Target: Restriction endonuclease type II-like domain-containing protein, from Mycobacterium.

Target sequence: MQAVIAEHTGARGLVRLRAVLPLIDGGAESPQETWTRLVLIDAGLPKPQTQIRVFDDYGDFVARIDLGYEQLRVGVEYDGPQHWTDPAQRARDIERSTALLDLGWTIIRVTSELLWYRRGTFVGRVDAAMRAAGWRP

Starting binder sequence: QSEARDYAEAMLEEMRALLRRIERRYENSDDPEDREILREARALLREVEPLLEALRAERARERRR

The predicted pose of the binder on its target:
């Protein structure tokens, strides 16, 4: 009885976990950036700037970065769970990433999995990128 | 018993703990940017706490069979 019930409860637990993650990941339509920002602040990093606009050497708009540290050219972007069924969107994402890299930006991407299961890894990546860019606490 | 349920509860506990730390850090600050951060943390607590309570209630019911 316990083995059968435990197997059933385990499967339902996995389904419940998948249903919970999107709700916890902000609850409202744009709070993923808020949660990511709070994680960085809790870790003791400087308060990130939001909605950073990046322009190239000609003054043309390149990208808007969710969170980051403009003087260090370190960005942090929440990467949602659904975005890879459209090849044109994937191509635009690659072009955007390449342009930012060419302008000297390091972009750290984060997902709900990284925030929940591997939060220390995420924070460590941001800290390392900031230090590599010359940041000193 | 269930690894997934225990994992979800542990994650929600970590979230609540993080949000409570931010709340304690800024609850007495007059700085407008700190007040904004406090407001954001409190909004997330309103979402996290009911989910955690619901998971704990379900776990308690399963132990009472």
């Amino acid at each position: 009885m316990q083995a059968v019930i435990a197997e059933h409860t385990g499967a339902r637990g996995l389904v419940r976990l998948r249903a919970v993650l999107p709700l916890i990941d902000g609850g409202a339509e744009s709070p993923q950036e808020t949660w990511t920002r709070l994680v960085l602040i809790d870790a003791g990093l400087p308060k990130p700037q939001t909605q950073i606009r990046v322009f190239d050497d000609y003054g043309d708009f390149v990208a808007r970065i969710d969170l980051g540290y403009e003087q260090l050219r370190v960005g942090v972007e929440y990467d949602g769970p659904q975005h890879w069924t459209d090849p044109a969107q994937r191509a635009r994402d690659i072009e955007r990433s390449t342009a930012l890299l060419d302008l000297g930006w390091t972009i750290i991407r984060v997902t709900s999995e990284l925030l929940w299961y591997r939060r220390g890894t995420f924070v460590g990546r941001v800290d390392a990128a900031m230090r590599a860019a010359g940041w000193r606490p | 018993q269930s690894e997934a349920r225990d994992y979800a509860e542990a994650m929600l506990e970590e979230m609540r703990a993080l949000l409570r730390r931010i709340e304690r850090r800024y609850e007495n600050s007059d700085d407008p940017e700190d007040r904004e951060i406090l407001r954001e943390a409190r909004a997330l607590l309103r979402e996290v706490e009911p989910l955690l309570e619901a998971l704990r209630a379900e776990r308690a019911r399963e132990r009472r069979r």

Every structure and every statement about binding below was computed; nothing was measured in a laboratory.

## Mutant 1: E47G

The change E47G, on the binder's helix 2, gave a predicted gain in affinity, and it became the running best. E47 had made only slight contact with the target's L23, an apolar helix residue. G47 had no lasting contact with the target, and the binder settled in a somewhat different position. Removing a charged side chain from beside a leucine may have helped, but so small a contact does not account for the gain by itself.

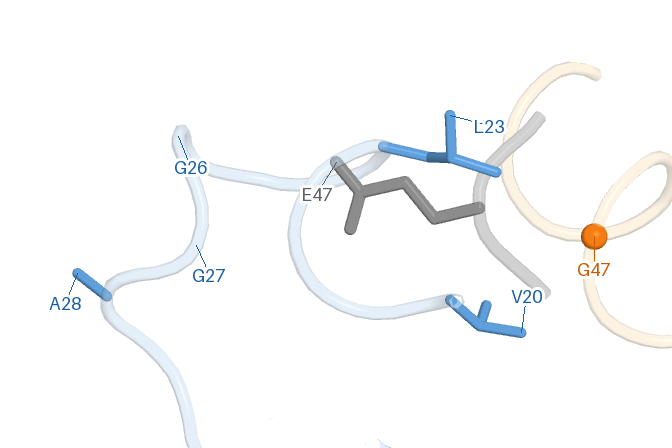
Close-up of E47G, with the old side chain in gray, the new one in orange and the target's V20, L23, G26, G27 and A28 in blue. These views use one predicted model apiece and draw its polar contacts as dashes; the text follows the consensus of the predictions, so the two can differ.

## Mutant 2: M11L and I22V

Two changes on helix 1, M11L and I22V, left predicted affinity about level with the running best, so neither was kept. M11 had lain against the target's L17 and W116; L11 held only W116. I22 had rested on I41 and D42, while the shorter V22 made light contact with L38 and D42. Binder E33 also gained a salt bridge with the target's R37. These were modest exchanges between apolar side chains, which may be why little changed, though the pair cannot be separated.

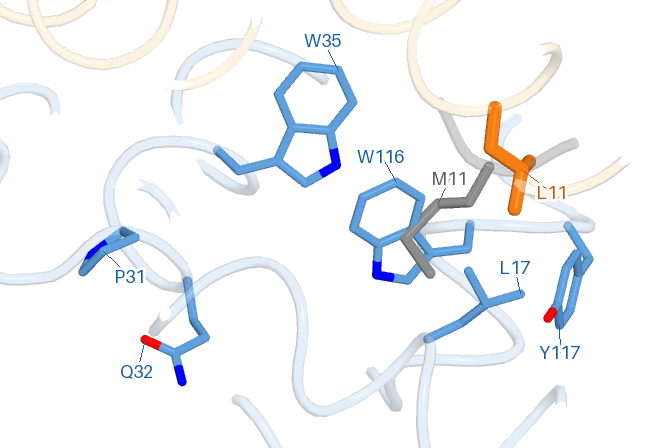
Close-up of M11L, with the target's L17, P31, Q32, W35, W116 and Y117.

## Mutant 3: E14L

E14L, on helix 1, was predicted to bind worse than the running best and was dropped. E14 had formed a salt bridge with the target's R119. L14 merely brushed that arginine, and an uncharged side chain cannot pair with its positive charge. The binder shifted, and its V48 picked up a contact with the target's I24, which evidently did not compensate. The likely reason for the loss is the missing charge pair.

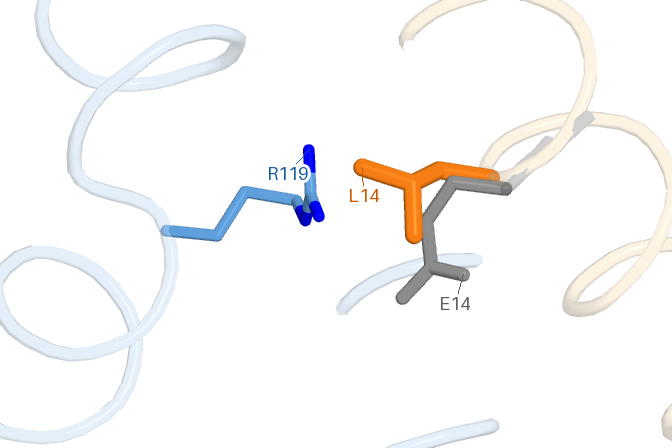
Close-up of E14L beside the target's R119, with the old binder laid onto the new pose.

## Mutant 4: E14Q and L18Y

E14Q and L18Y, both on helix 1, came with a large predicted loss, and the running best stood. Before the changes, E14 was paired with the target's R119, and L18 filled an apolar patch formed by W35, L38 and V39, reaching D42 as well. The model could not place the changed binder reliably, so no new contacts can be read. Glutamine is neutral and tyrosine brings a polar hydroxyl; either could have hurt, and this mutant does not say which did.

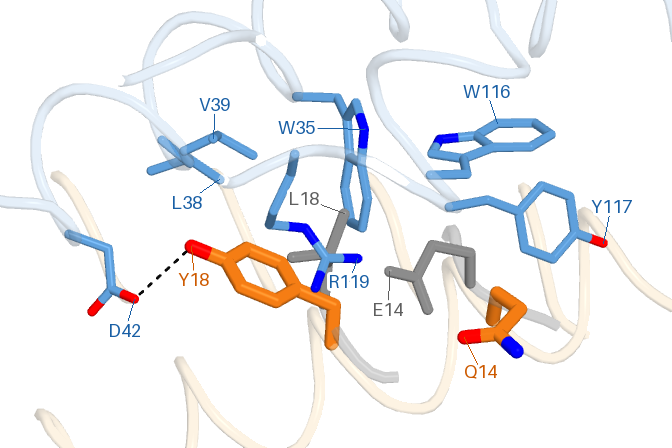
Close-up of L18Y and E14Q, with the target's W35, L38, V39, D42, W116, Y117 and R119.

## Mutant 5: A4D

With A4D, near the start of helix 1, predicted binding was essentially unchanged, and the change was not carried forward. Neither A4 nor D4 had a lasting contact with the target. The binder moved slightly: its M11 and M15 both reached the target's P31, while L44 let go of T34. Those exchanges may have roughly cancelled, as position 4 itself seemed to lie outside the working interface.

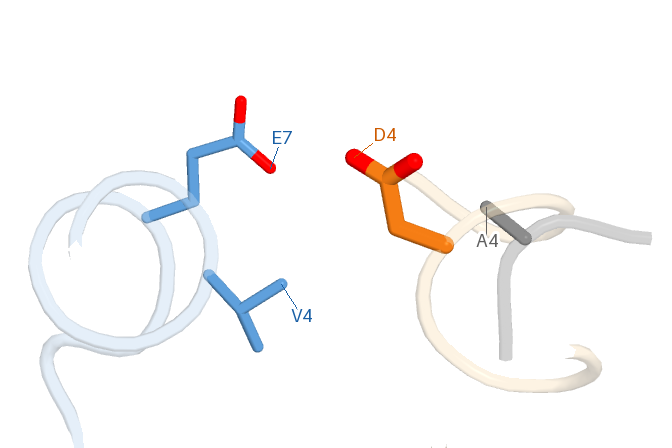
Close-up of A4D near the target's V4 and E7, with the old binder laid onto the new pose.

## Mutant 6: I22W and E40A

I22W on helix 1 and E40A on helix 2 were together predicted to bind far worse, and both were discarded. I22 had sat against the target's I41 and D42, and E40 had been loosely near R37. No trustworthy placement emerged for the mutant, so its contacts explain nothing directly. Tryptophan is much bulkier than isoleucine and may not have fitted there, but E40A was changed at the same time and its share is unknown.

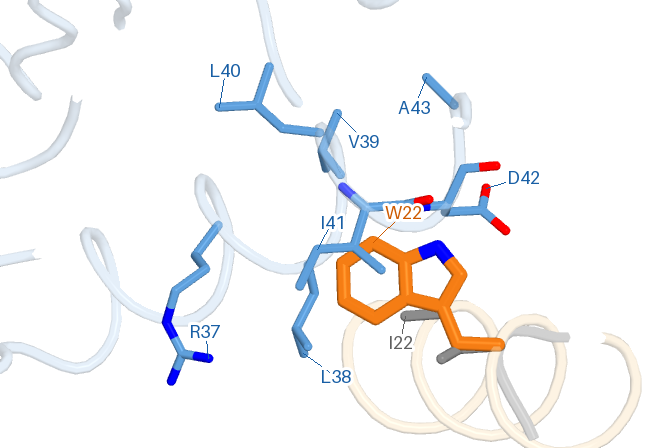
Close-up of I22W near the target's R37, L38, V39, L40, I41, D42 and A43, with the variant laid onto the earlier design's pose.

## Mutant 7: G47I

Predicted binding was weaker with G47I, on helix 2, so G47 remained in the running best. Glycine had made no lasting contact there. I47 lightly met the target's L23, an apolar match on paper, yet the binder moved and its I22 lost I41. The added bulk may have cost more at I22 than it earned at L23.

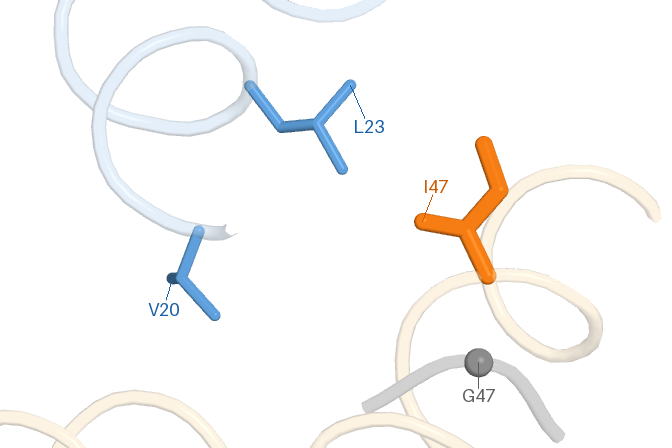
Close-up of G47I, with the target's V20 and L23.

## Mutant 8: L51D

L51D, farther along helix 2, is expected to leave affinity about where it was, and the running best did not change. L51 had rested on the target's L17. D51 touched R16 and V20 only lightly, and L44 lost T34 as the binder shifted. Aspartate gave up an apolar contact, but its negative charge lay near the positive R16, which may have offset the loss.

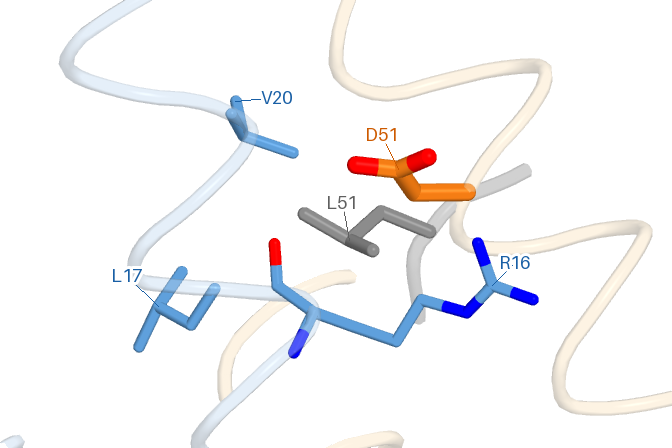
Close-up of L51D, with the target's R16, L17 and V20.

## Mutant 9: L18F and L44Q

L18F on helix 1 and L44Q on helix 2 produced a large predicted loss and went no further. L18 had covered the target's W35, L38, V39 and D42; F18 kept the last three but exchanged W35 for W116. Q44 held T34 and added W35, including a hydrogen bond. Elsewhere, I22 lost I41, I37 lost K47, and R25 gave up its hydrogen bond to the I41 backbone for a salt bridge with D42. The larger aromatic ring may have disturbed these neighbors, but two changes were made at once.

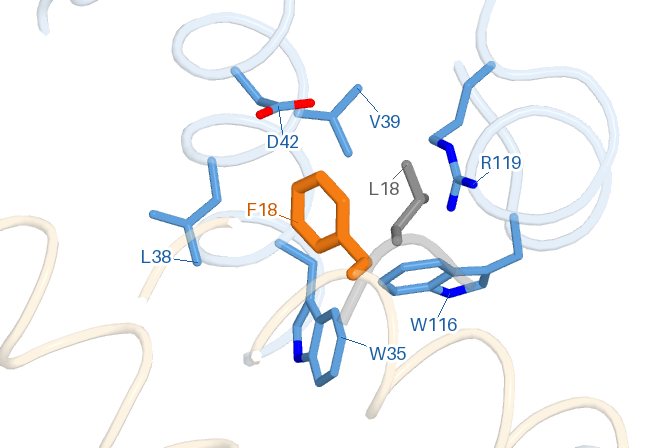
Close-up of L18F, with the target's W35, L38, V39, D42, W116 and R119.

## Mutant 10: Y26G and E40A

Y26G, at the end of helix 1, and E40A, on helix 2, were jointly predicted to bind far worse, leaving the running best in place. Y26 had laid its ring against the target's I41; G26 has no side chain and made no lasting contact. A40 stayed near T34, R37 and L38, but without a charge to offer R37. I22 also lost I41, while M15 gained L23. The loss of apolar cover over I41 is a plausible cause, though E40A may have contributed.

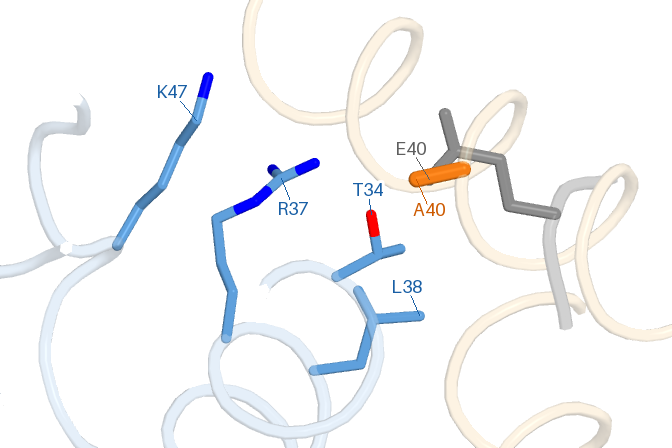
Close-up of E40A, with the target's T34, R37, L38 and K47.

## Mutant 11: L18F

L18F, now made alone on helix 1, is expected to reduce affinity greatly, and leucine was retained. F18 still met the target's W35, L38 and D42 but lost V39. I22 again came away from I41, and R25 again traded the I41 backbone for a salt bridge with D42. V48 gained I24. Apolar character was preserved, so the trouble was probably the size of the ring. This single change was enough for a large predicted loss.

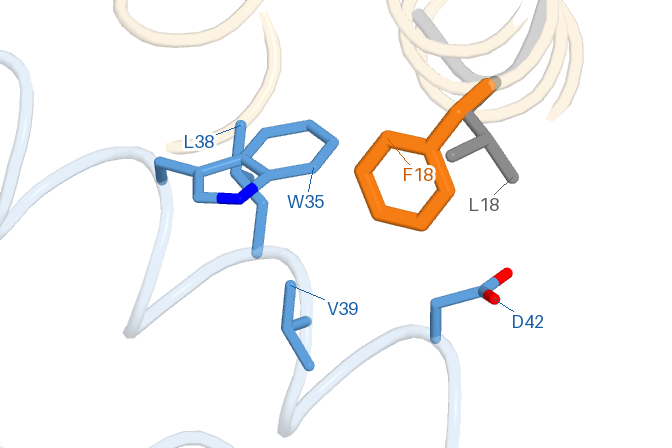
Close-up of L18F, with the target's W35, L38, V39 and D42 and the old binder laid onto the new pose.

## Mutant 12: R21Y and R25Y

Replacing two helix 1 arginines, R21Y and R25Y, was predicted to weaken binding severely, and both arginines were kept. R21 had formed a salt bridge with the target's D42, and the side chain of R25 had hydrogen-bonded to the backbone of I41 and D42. The mutant had no dependable placement. Tyrosine carries no positive charge to answer D42, which may explain part of the loss, but the two positions cannot be told apart.

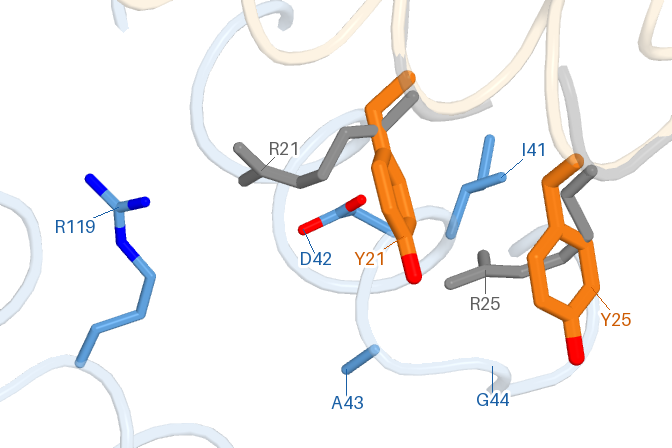
Close-up of R21Y and R25Y near the target's I41, D42, A43, G44 and R119, with the variant laid onto the earlier design's pose.

## Mutant 13: L51K

L51K, on helix 2, brought a predicted loss and was not adopted. L51 had covered the target's L17; K51 lay along L23 instead, and L12 gained V20 as the binder moved. Lysine put a positive charge on an apolar stretch without finding an acidic partner. That may be why it fared worse than aspartate, which had R16 nearby.

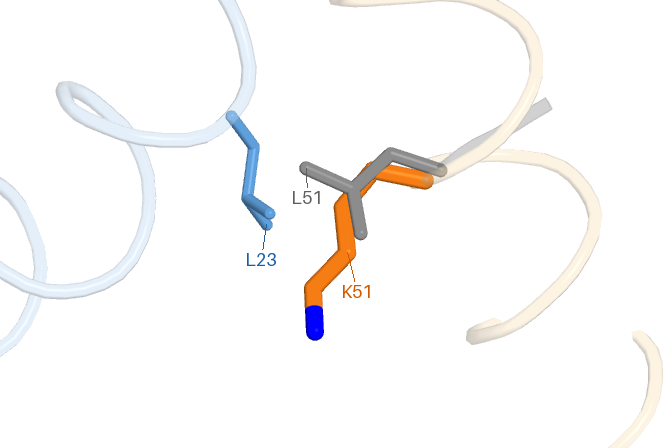
Close-up of L51K beside the target's L23, with the old binder laid onto the new pose.

## Mutant 14: A10Y

A10Y, on helix 1, was predicted to bind worse, so the running best was unchanged. Neither residue had a lasting contact with the target. The binder nevertheless shifted, and L44 lost T34. A large side chain in place of a small one may have forced that movement, but the recorded contacts explain the result only thinly.

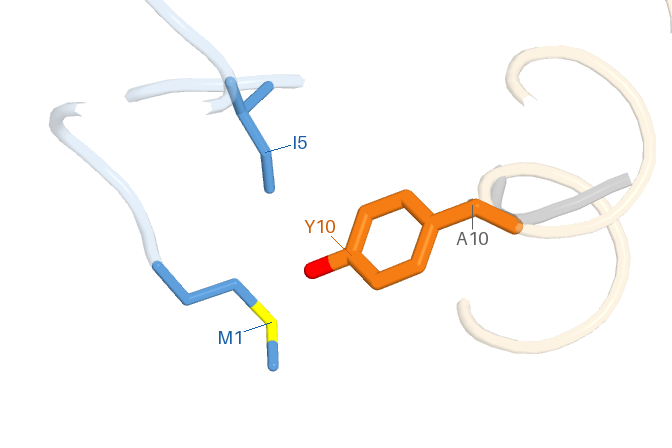
Close-up of A10Y near the target's M1 and I5, with the old binder laid onto the new pose.

## Mutant 15: L18R and R21Y

L18R and R21Y, both on helix 1, led to a large predicted loss and were set aside. L18 had occupied the patch of W35, L38, V39 and D42 on the target, while R21 had paired with D42. The mutant could not be placed with confidence. A charged arginine is poorly suited to an apolar patch, and tyrosine cannot replace the R21 charge pair; both are likely contributors, but neither was isolated.

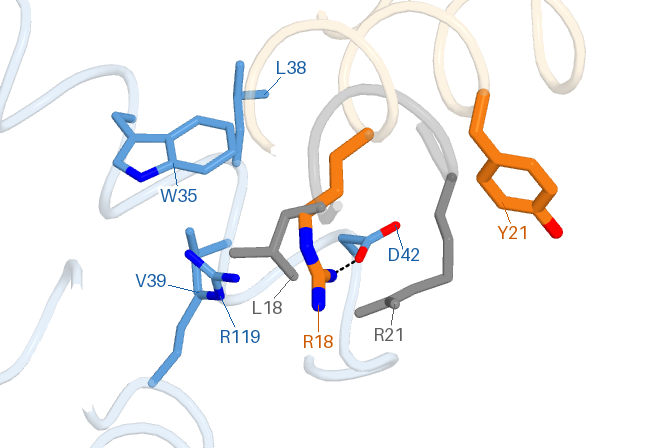
Close-up of L18R and R21Y, with the target's W35, L38, V39, D42 and R119.

## Mutant 16: M11L and E36R

M11L on helix 1 and E36R on helix 2 gave a predicted gain, and both joined E47G in the running best. M11 had touched the target's L17 and W116; L11 kept W116 and took up I24. E36 had no lasting contact, whereas R36 came near R37, a pairing of like charges that would not normally help. As the binder shifted, V48 reached W35 and L51 reached L23. This wider apolar contact may underlie the gain, but neither change can be credited alone.

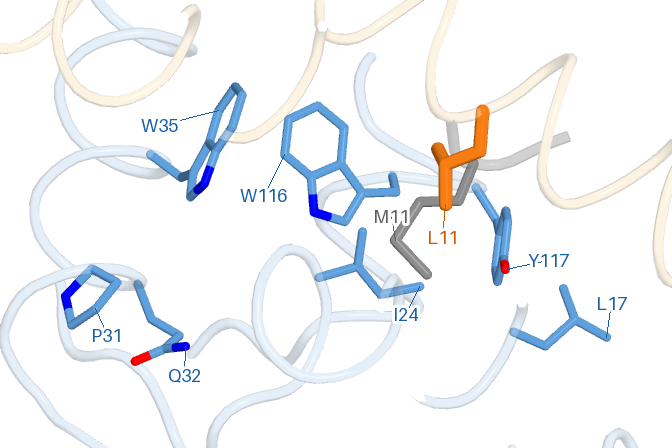
Close-up of M11L, with the target's L17, I24, P31, Q32, W35, W116 and Y117.

## Mutant 17: Y7E

Y7E, early in helix 1, made no real difference to predicted affinity and was not carried forward. Y7 had only grazed the target's M1. E7 lay against Y117 and hydrogen-bonded to it, and L11 also reached Y117 but released I24. The new polar contact may have been balanced by the lost apolar one.

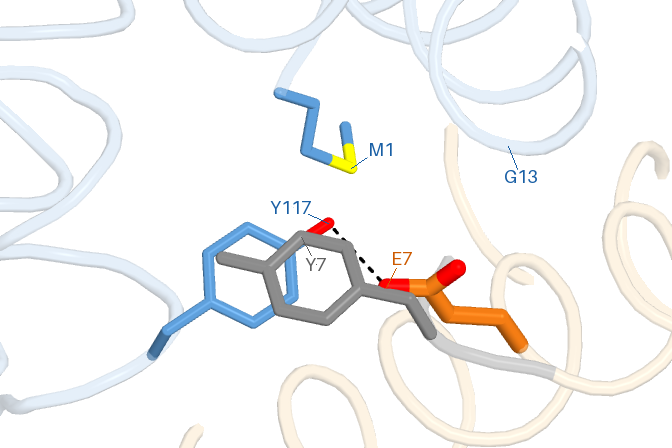
Close-up of Y7E, with the target's M1, G13 and Y117.

## Mutant 18: I22H

I22H, on helix 1, was predicted to bind far worse, and isoleucine stayed. H22 kept the target's I41 and D42, added L38, and its side chain hydrogen-bonded to the L38 backbone. Around it, however, Y26 lost I41, R25 lost its hydrogen bond to the I41 backbone, and L11 lost I24. The R46 side chain gained a hydrogen bond to the G26 backbone. A polar ring probably suited this apolar spot poorly, despite its own added contacts.

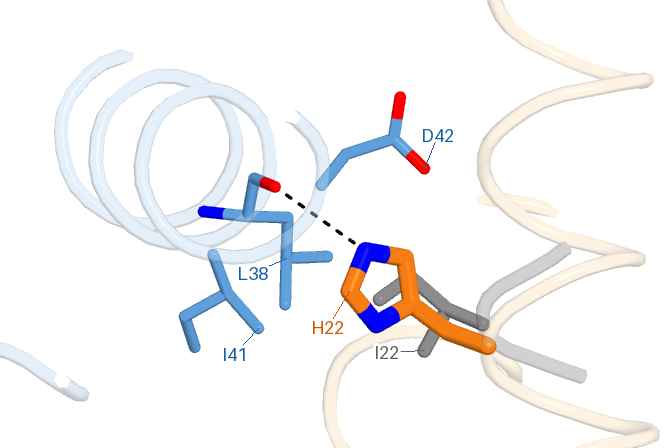
Close-up of I22H, with the target's L38, I41 and D42.

## Mutant 19: R5E

R5E, near the start of helix 1, left predicted binding much as it was, and R5 was retained. R5 had lightly touched the target's G13 and L17; E5 lightly touched R12 and G13, and L11 lost I24. Reversing the charge put glutamate near an arginine, but such slight contact may have been too weak to matter.

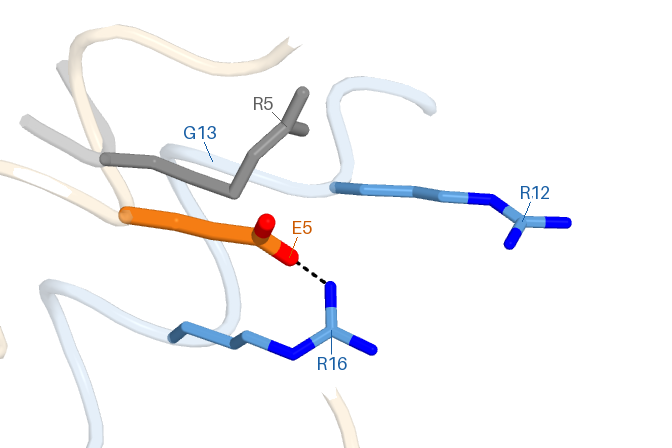
Close-up of R5E, with the target's R12, G13 and R16.

## The best design and what the target favored

The overall best was the design from mutant 16, carrying E47G, M11L and E36R. It was predicted to bind far better than the starting binder.

Final binder sequence: QSEARDYAEALLEEMRALLRRIERRYENSDDPEDRRILREARALLRGVEPLLEALRAERARERRR

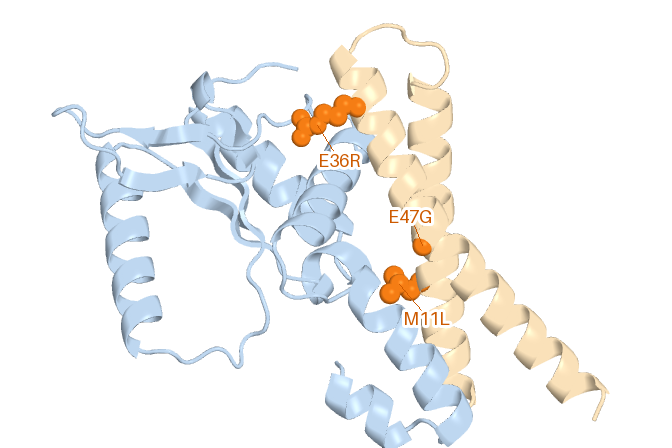
The whole final complex, with the target in pale blue, the binder in pale orange and the side chains that differ from the start as orange spheres.

The predictions favored an apolar core on helix 1 facing the target's W35, L38, V39 and I41. Leucine was the best residue tried at 18: phenylalanine alone brought a large predicted loss, and tyrosine and arginine did badly in company with other changes. Position 22 favored isoleucine. Histidine alone was costly, tryptophan failed alongside E40A, and valine was tolerated alongside M11L. Y26 covered I41 and is worth keeping, though its removal was tested only together with E40A.

Charges around this core also appeared to matter. E14 suited R119, and leucine there was predicted to be worse. R21 faced D42 and R25 held the I41 backbone; both are best left as arginine, although neither was tested alone. On helix 2, D34 paired with K47, E40 with R37 and E58 with R16. These acids match the target's positive charges, but D34 and E58 were never changed, and E40 only in pairs.

Helix 2 favored glycine at 47 over glutamate or isoleucine. At 51, leucine gave apolar cover; aspartate was tolerated and lysine was predicted to be worse. Leucine at 11 and arginine at 36 came with a gain only as a pair, so their separate value remains open.

Positions 4, 5 and 7 tolerated the single changes tried, while tyrosine at 10 did not pay. The predictions advise against larger or polar side chains at 18 and 22, against losing the acid at 14, and against judging a change by its own new contacts alone: F18, H22 and I47 all touched the target while contacts elsewhere were lost.